# Side-chain preferences at a nanobody interface with a DUF1016 protein

A histidine at the end of a helix marked the binding site on the target, a DUF1016 N-terminal domain-containing protein from Spirosomataceae. Its ring offered both packing and hydrogen bonding beside a largely helical surface rich in aromatic residues. All structures and changes in binding described here were computed, not measured.

Target sequence: MHLTSNQYPQILAELKVTIRQSRLKASLSANAQMLTLYWQIGKTIVEQQEAASWGARIIDPLASDLRKEFPNMQGLSPKNLKYMRQFATAYPDREFVQAALAQITWYHHHLGSFYSSS

Starting nanobody: QVQLVESGGGVVQAGGSLRLSCAASGSPLIFNQVAWYRQAPGNVRRLVAAIQPLNVGTNYEDSVRGRFTISRDNAENTVSLQMNSLKPEDTAIYYCNVLELDPRRRTLEESWGQGTQVTVSS

Here is the predicted structure of the unmutated complex.
Amino acid sequence: MHLTSNQYPQILAELKVTIRQSRLKASLSANAQMLTLYWQIGKTIVEQQEAASWGARIIDPLASDLRKEFPNMQGLSPKNLKYMRQFATAYPDREFVQAALAQITWYHHHLGSFYSSS
Amino acid sequence: QVQLVESGGGVVQAGGSLRLSCAASGSPLIFNQVAWYRQAPGNVRRLVAAIQPLNVGTNYEDSVRGRFTISRDNAENTVSLQMNSLKPEDTAIYYCNVLELDPRRRTLEESWGQGTQVTVSS
Repeated sequence: MHLTSNQYPQILAELKVTIRQSRLKASLSANAQMLTLYWQIGKTIVEQQEAASWGARIIDPLASDLRKEFPNMQGLSPKNLKYMRQFATAYPDREFVQAALAQITWYHHHLGSFYSSS
Repeated sequence: QVQLVESGGGVVQAGGSLRLSCAASGSPLIFNQVAWYRQAPGNVRRLVAAIQPLNVGTNYEDSVRGRFTISRDNAENTVSLQMNSLKPEDTAIYYCNVLELDPRRRTLEESWGQGTQVTVSS
């Protein structure tokens, strides 16, 4: 059988599409992992404050200690820690958060039109 | 339900800049994924840029990487798309899209703006 030698140009075009899709998927997966981490930080703050193990003013020293350990990490400001706590309060169910993040990753991976849920 | 208003579209020469804005009411955008899509005539709507909940990351289509910047202003509850070095192929209707997590229904709720036209002349 003579394969149409799909030729270098067609194979190259298919590789370019695959590479672009894979890079996007990897980026979205990394973002989902970071959001899971932010959720866990927020959840820890909520749980420790509800258990009275941490005081109401814990955010500033927590942010300071985390930034000392991870000086190159963005997002560990007191303001962002407050957002993480608020996020975990609004979305307390870990399984739902993880399922929703997987759906967001899947949605962008397909790069197409999106239909409203009804 | 989140209501979205886009602004900032218009006509610009190639090489120019525009800044699109998406303002939301009804929900804090910091907890939501916000994205810009665009649709040229005769084409499907395609993702341009996205910013993730809690600003954990941003994502760009390859053709706009380095030229477009998505950002969030939590005080104004807006998301912006700064578009630099515009090209005629950037001509499209640009739509703001929000994916809101609904913890009661355990679903993502999607909202779209009405769209704003961007026209880049050569």

Residues are numbered sequentially along each chain, not by an antibody scheme. Initially, the binder's CDR1 loop met that histidine, target His108, and the surface around target Phe87. CDR2 covered target Leu35 and Tyr38, while CDR3 lay across target Tyr91, Phe96 and Tyr107. Each mutant was made from, and compared with, the current lead, at first the starting nanobody.

## 1. Val56 to Ala, Asn59 to Leu, Leu101 to Thr

These substitutions weakened predicted binding. In CDR2, Ala56 no longer reached target Asn31, and Leu59 exchanged hydrogen bonds to target Ser27 and Asn31 for packing. In CDR3, Thr101 kept the backbone hydrogen bond to target Tyr91 but stopped packing against it. Shorter side chains and lost polar pairing may both have mattered.

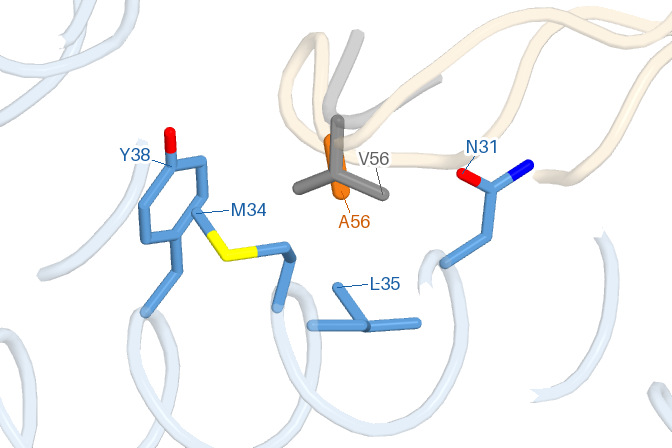
Binder Val56 to Ala, with the old side chain gray, the new one orange, and target Asn31, Met34, Leu35 and Tyr38 blue. Each close-up shows one of several predicted models, with close polar atoms joined by dashes; the text follows the consensus of the predictions, so the two can differ.

## 2. Gln33 to Tyr, Asn59 to Met

This mutant was predicted to bind about as tightly as the current lead, which was retained. Tyr33 in CDR1 preserved the hydrogen bond to target His108 and added packing against Ile104. Met59 touched target Leu28 and His108 but gave up the asparagine's hydrogen bonds, and binder Asp62 lost its salt bridge to target Arg20. Gains and losses plausibly cancelled.

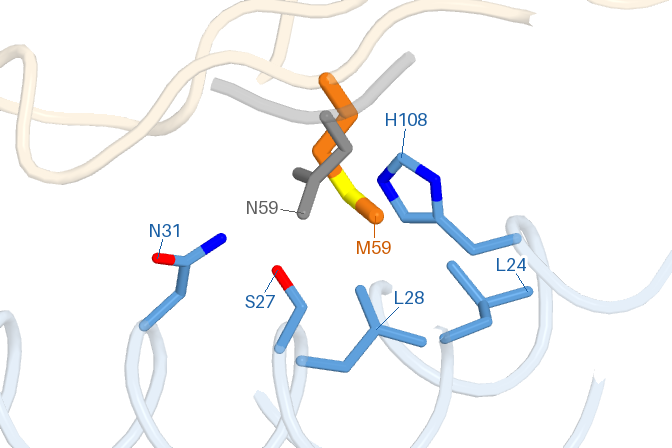
Binder Asn59 to Met, with target Ser27, Leu28, Asn31 and His108.

## 3. Leu101 to Pro, Arg105 to Ser

The result of these CDR3 substitutions was a tighter predicted binder, which became the current lead. Pro101 kept the backbone hydrogen bond to target Tyr91 and packed against target Tyr91, Phe96 and Ile104. Position 105 made no lasting contact before or after. Proline restricts backbone motion and may have steadied the loop, although its effect was not separated from the serine's.

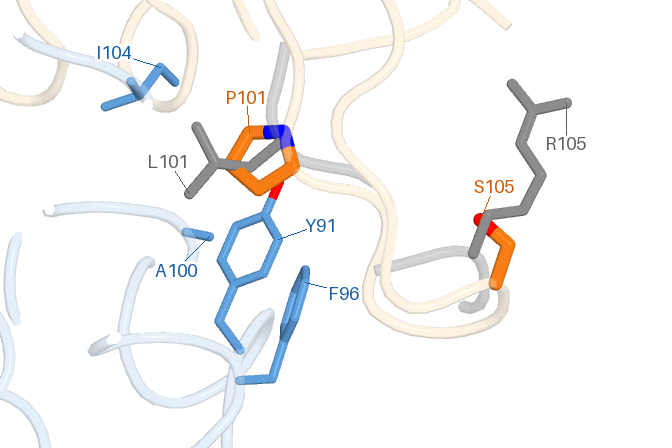
Binder Leu101 to Pro and Arg105 to Ser, with target Tyr91, Phe96, Ala100 and Ile104.

## 4. Pro28 to Asp, Phe31 to Leu, Gln33 to His

Together, these CDR1 substitutions raised predicted affinity and were carried forward. Asp28 formed a new hydrogen bond to target Gln86. The smaller Leu31 stayed against target Gln86 and Phe87 but left Tyr91. His33 maintained packing on target Ile104 and the hydrogen bond to target His108, which binder Gln52 and Asn59 now also engaged. A better fit around that histidine may have contributed.

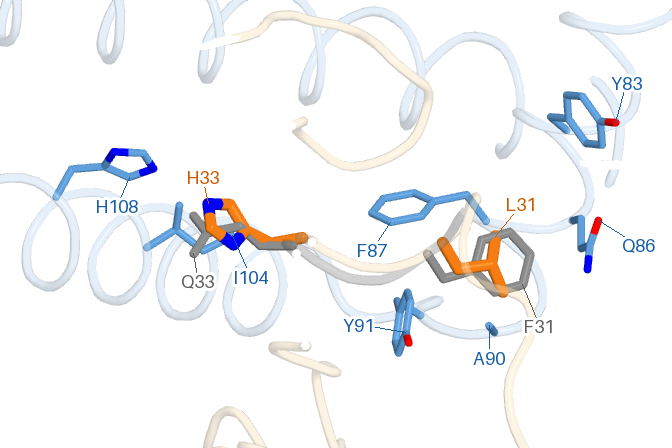
Binder Phe31 to Leu and Gln33 to His, with target Gln86, Phe87, Tyr91, Ile104 and His108.

## 5. Gln52 to Leu, Val56 to Trp, Glu110 to Val

This combination greatly weakened modelled binding. Val56 had nestled among target Asn31, Met34, Leu35 and Tyr38, whereas tryptophan touched only Tyr38. Neighbouring binder Leu54 also lost target Leu35 and Tyr38, suggesting that the bulky ring displaced CDR2. Leu52 could not hydrogen-bond to target His108, and Val110 in CDR3 contacted target Tyr107 instead of Tyr115.

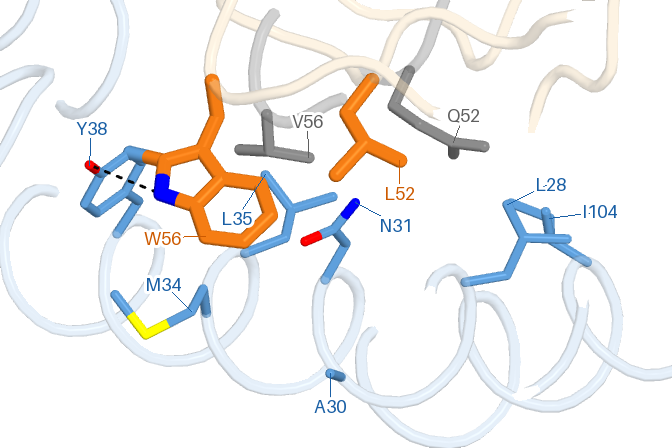
Binder Val56 to Trp and Gln52 to Leu, with target Asn31, Met34, Leu35 and Tyr38.

## 6. His33 to Met, Arg106 to Tyr

The mutant was predicted to bind far less tightly than the current lead. Met33 rested against target Tyr107 and His108 without the histidine's hydrogen bond. In CDR3, Tyr106 replaced the salt bridge to target Asp93 with a hydrogen bond and gained a backbone bond to target Gln103. These contacts apparently did not compensate for the lost polar and charged pairings.

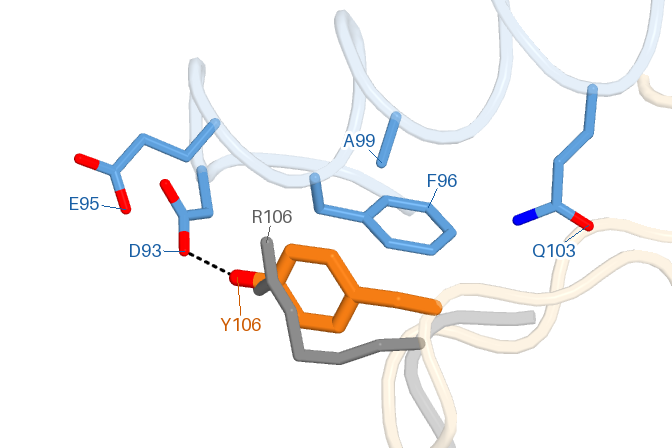
Binder Arg106 to Tyr, with target Asp93, Phe96 and Gln103.

## 7. Pro101 to Leu, Glu110 to Ile

This pair yielded a looser predicted binder. Leu101 made the same contacts as proline, so any cost there may have been conformational. At position 110, packing shifted from target Tyr115 to Tyr107 and a charge was removed. Binder Gln52 and Asn59 also lost their interactions with target His108.

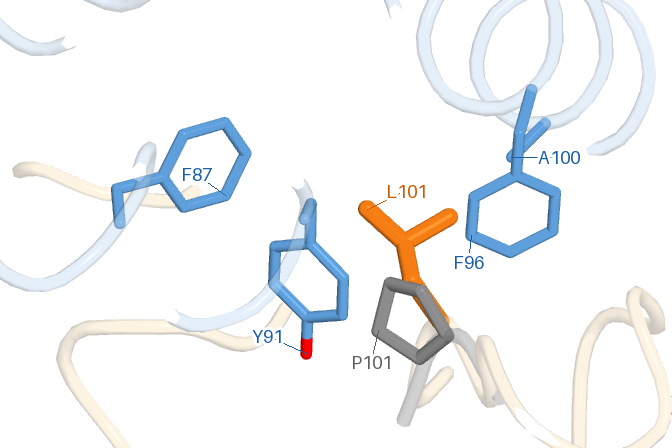
Binder Pro101 to Leu, with target Tyr91, Phe96 and Ala100.

## 8. Asn32 to Ile, Val56 to Asp, Pro101 to Arg

These substitutions sharply lowered computed affinity. The mutant could not be placed reliably on the target, so its contacts offered no explanation. Binder Asn32 had only grazed target Tyr91, but Val56 had occupied a mostly nonpolar patch, where burying aspartate's charge would probably be costly.

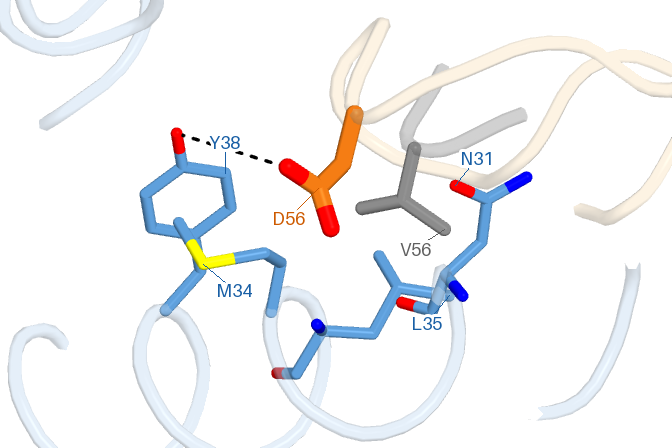
Binder Val56 to Asp, with target Asn31, Met34, Leu35 and Tyr38.

## 9. Leu31 to Phe, His33 to Gln

Restoring these starting residues weakened predicted binding. Phe31 regained target Tyr91 and Gln33 still hydrogen-bonded to target His108, but binder Asp28 lost its bond to target Gln86, and binder Gln52 and Asn59 disengaged from His108. Since Asp28 remained, the comparison supported a benefit from Leu31 and His33 as a pair, without distinguishing between them.

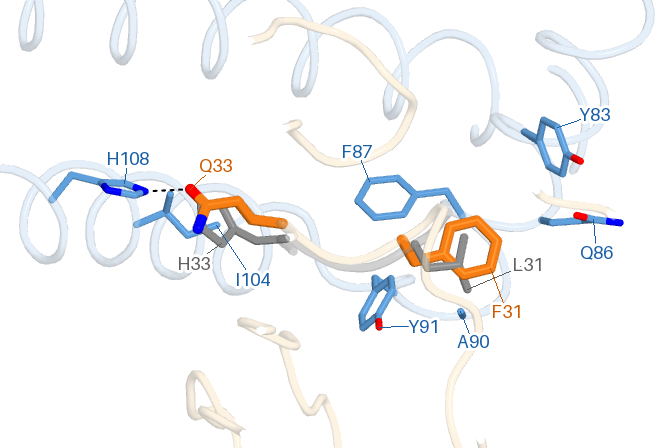
Binder Leu31 to Phe and His33 to Gln, with target Gln86, Phe87, Tyr91 and His108.

## 10. Leu31 to Phe, Pro53 to Leu

This mutant was expected to bind less tightly than the current lead. Phe31 touched the same residues as leucine, while Leu53 in CDR2 kept target Leu35 and added Phe87. However, the hydrogen bonds from binder Asp28 and Gln52 disappeared again, suggesting that the larger side chains disturbed polar contacts elsewhere.

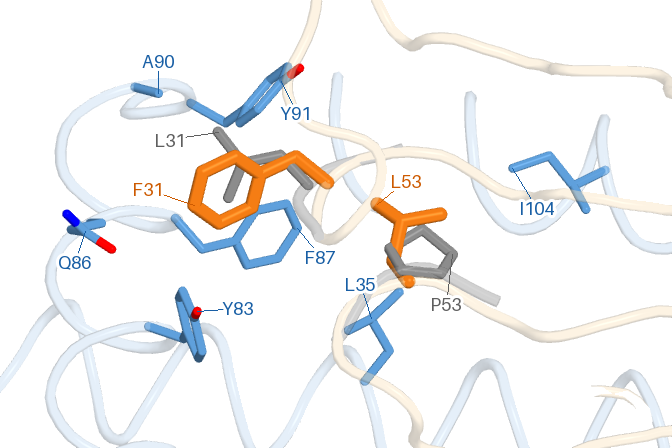
Binder Leu31 to Phe and Pro53 to Leu, with target Leu35, Gln86 and Phe87.

## 11. Val56 to Ile, Pro103 to Ala

The resulting binder was modelled as roughly equal to the current lead and was not adopted. Ile56 preserved all of valine's contacts, so the patch seemed to accept a slightly larger branched side chain. Ala103 in CDR3 gave up packing on target Tyr91 and Phe96, perhaps offset by binder Leu108 reaching that tyrosine.

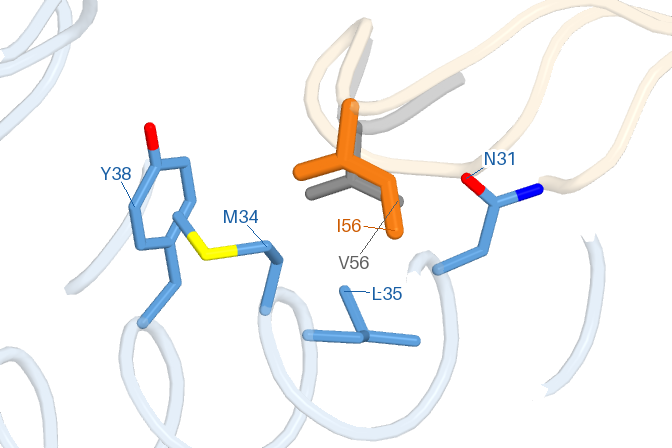
Binder Val56 to Ile, with target Asn31, Met34, Leu35 and Tyr38.

## 12. His33 to Gln, Pro101 to Leu, Asp102 to Ser

The joint effect was lower predicted affinity. Gln33 held target His108 but lost Ile104, and binder Gln52 and Asn59 again released the histidine. Leu101 added target Phe87, while position 102 still only brushed target Phe96. The result agreed with earlier mutants that reverted position 33 or 101, though it isolated neither.

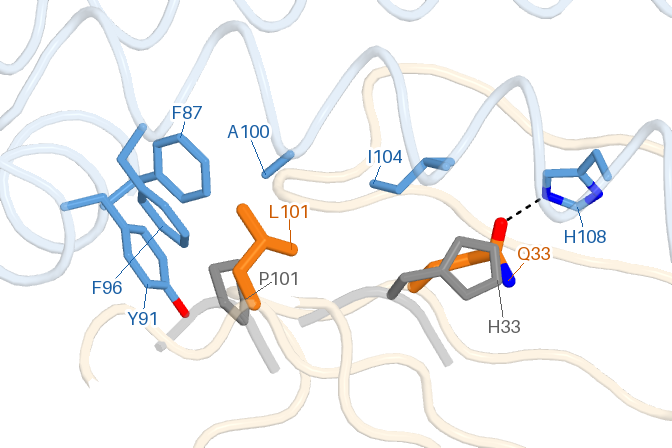
Binder Pro101 to Leu and His33 to Gln, with target Phe87, Tyr91, Phe96, Ile104 and His108.

## 13. His33 to Val, Asn59 to Arg

These substitutions weakened computed binding. Val33 retained packing on target Ile104 but had no polar group to offer His108. Arg59 bonded to that target histidine's backbone instead of to target Ser27, and leaned on target Leu24. Its longer reach apparently did not replace the original hydrogen bonds.

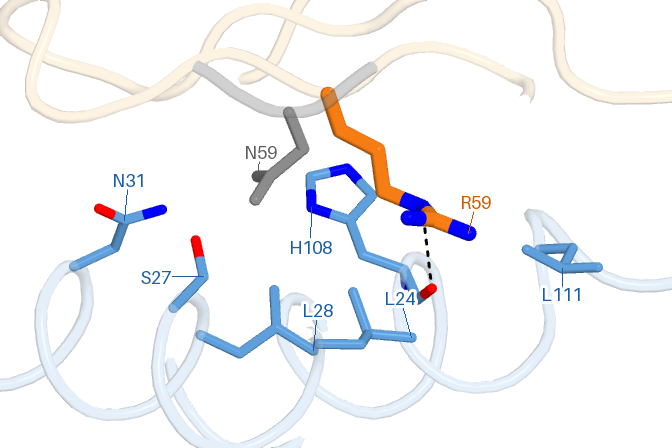
Binder Asn59 to Arg, with target Leu24, Ser27 and His108.

## 14. Gly57 to Asn, Pro101 to Arg, Asp102 to Asn

This mutant was predicted to bind about as tightly as the current lead, which stayed in place. Asn57 in CDR2 gained a hydrogen bond to target Asn31, while Asn102 remained peripheral. Arg101 lay against target Tyr91 and Phe96 and bonded to the backbone of target Ala90. Arginine could thus be accommodated here, making it a less likely sole cause of the decline in mutant 8.

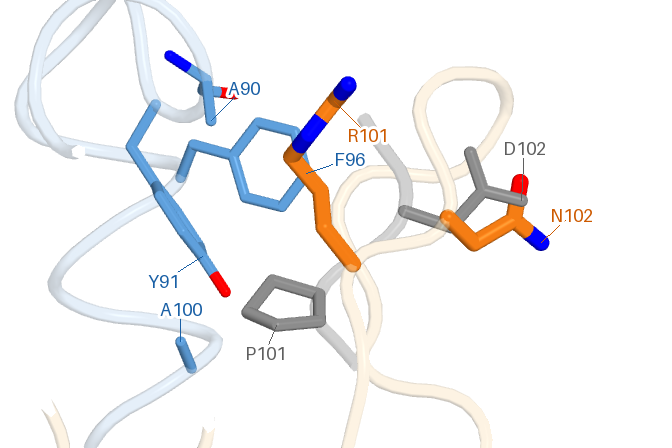
Binder Pro101 to Arg and Asp102 to Asn, with target Ala90, Tyr91 and Phe96.

## 15. Leu54 to Trp, Arg106 to Gln

This pair produced a far looser predicted binder. Trp54 contacted the same target pocket as leucine (Leu35, Tyr38, Tyr83, Met84 and Phe87), but neighbouring CDR2 contacts shifted, possibly through crowding. Gln106 still touched target Phe96 but could not form the salt bridge to Asp93, a loss shared with mutant 6.

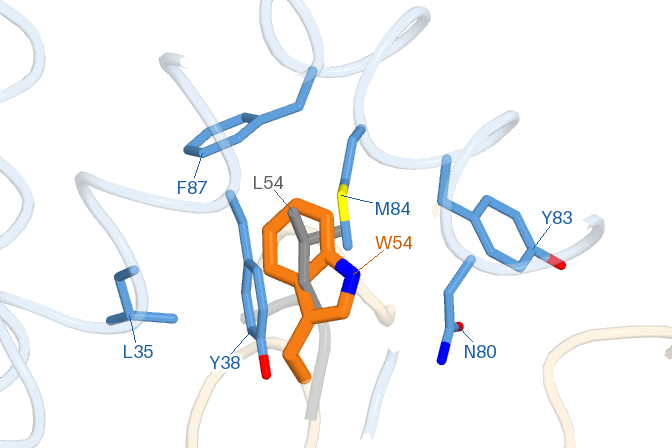
Binder Leu54 to Trp, with target Leu35, Tyr38, Tyr83, Met84 and Phe87.

## 16. Asn55 to Asp, Pro103 to Thr

These substitutions raised predicted affinity, and the mutant became the current lead. Their own contacts did not explain why: position 55 in CDR2 had no stable partner in either form, and Thr103 only skimmed target Ala90, Pro92 and Phe96. The benefit may have been indirect, since binder Leu108 now packed against target Tyr91 and binder Glu110 hydrogen-bonded to target Tyr107.

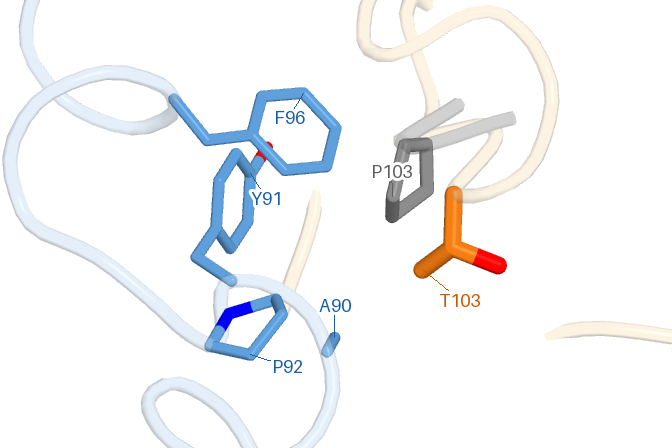
Binder Pro103 to Thr, with target Ala90, Tyr91, Pro92 and Phe96.

## 17. Ile30 to Met, Asn59 to Phe, Glu110 to Leu

This combination greatly weakened predicted binding. Met30 in CDR1 kept target Tyr83 and added Gln86, but Phe59 abandoned target Ser27 and His108 for Leu24. Leu110 lost both the hydrogen bond and the packing with target Tyr107, and the salt bridge from binder Asp62 to target Arg20 broke. Added hydrophobic surface seemed a poor exchange for these polar contacts.

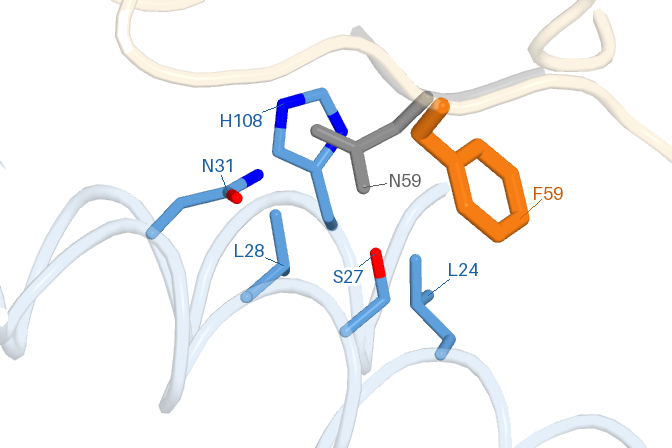
Binder Asn59 to Phe, with target Leu24, Ser27 and His108.

## What the predictions favored

The best design was mutant 16, with a confidently modelled interface and far stronger predicted binding than the starting nanobody. It carried Pro28 to Asp, Phe31 to Leu, Gln33 to His, Asn55 to Asp, Leu101 to Pro, Pro103 to Thr and Arg105 to Ser.

Final sequence: QVQLVESGGGVVQAGGSLRLSCAASGSDLILNHVAWYRQAPGNVRRLVAAIQPLDVGTNYEDSVRGRFTISRDNAENTVSLQMNSLKPEDTAIYYCNVLEPDTRSRTLEESWGQGTQVTVSS

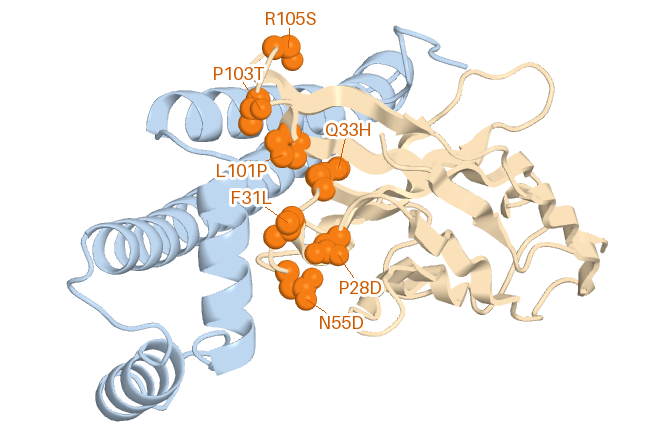
The final complex, with the target pale blue, the binder pale orange and side chains that differ from the start as orange spheres.

Because substitutions were always combined, preferences at single positions remained inferences. The predictions favored modestly sized nonpolar side chains on the target's hydrophobic surface: binder Leu54 in the aromatic pocket, valine or isoleucine at 56 beside target Met34 and Tyr38, Leu31 on target Phe87, and Pro101 and Leu108 around target Tyr91. They also favored specific polar partners: binder His33 and Gln52 for target His108, Asn59 for target Ser27, Glu110 for target Tyr107, and salt bridges from Arg106 and Asp62 to target Asp93 and Arg20, respectively.

The predictions disfavored mutants with tryptophan at binder position 54 or 56, aspartate at 56, a neutral residue at 106, or a nonpolar residue at 33 or 110. Extra packing brought no predicted gain when it came at the expense of these polar partners.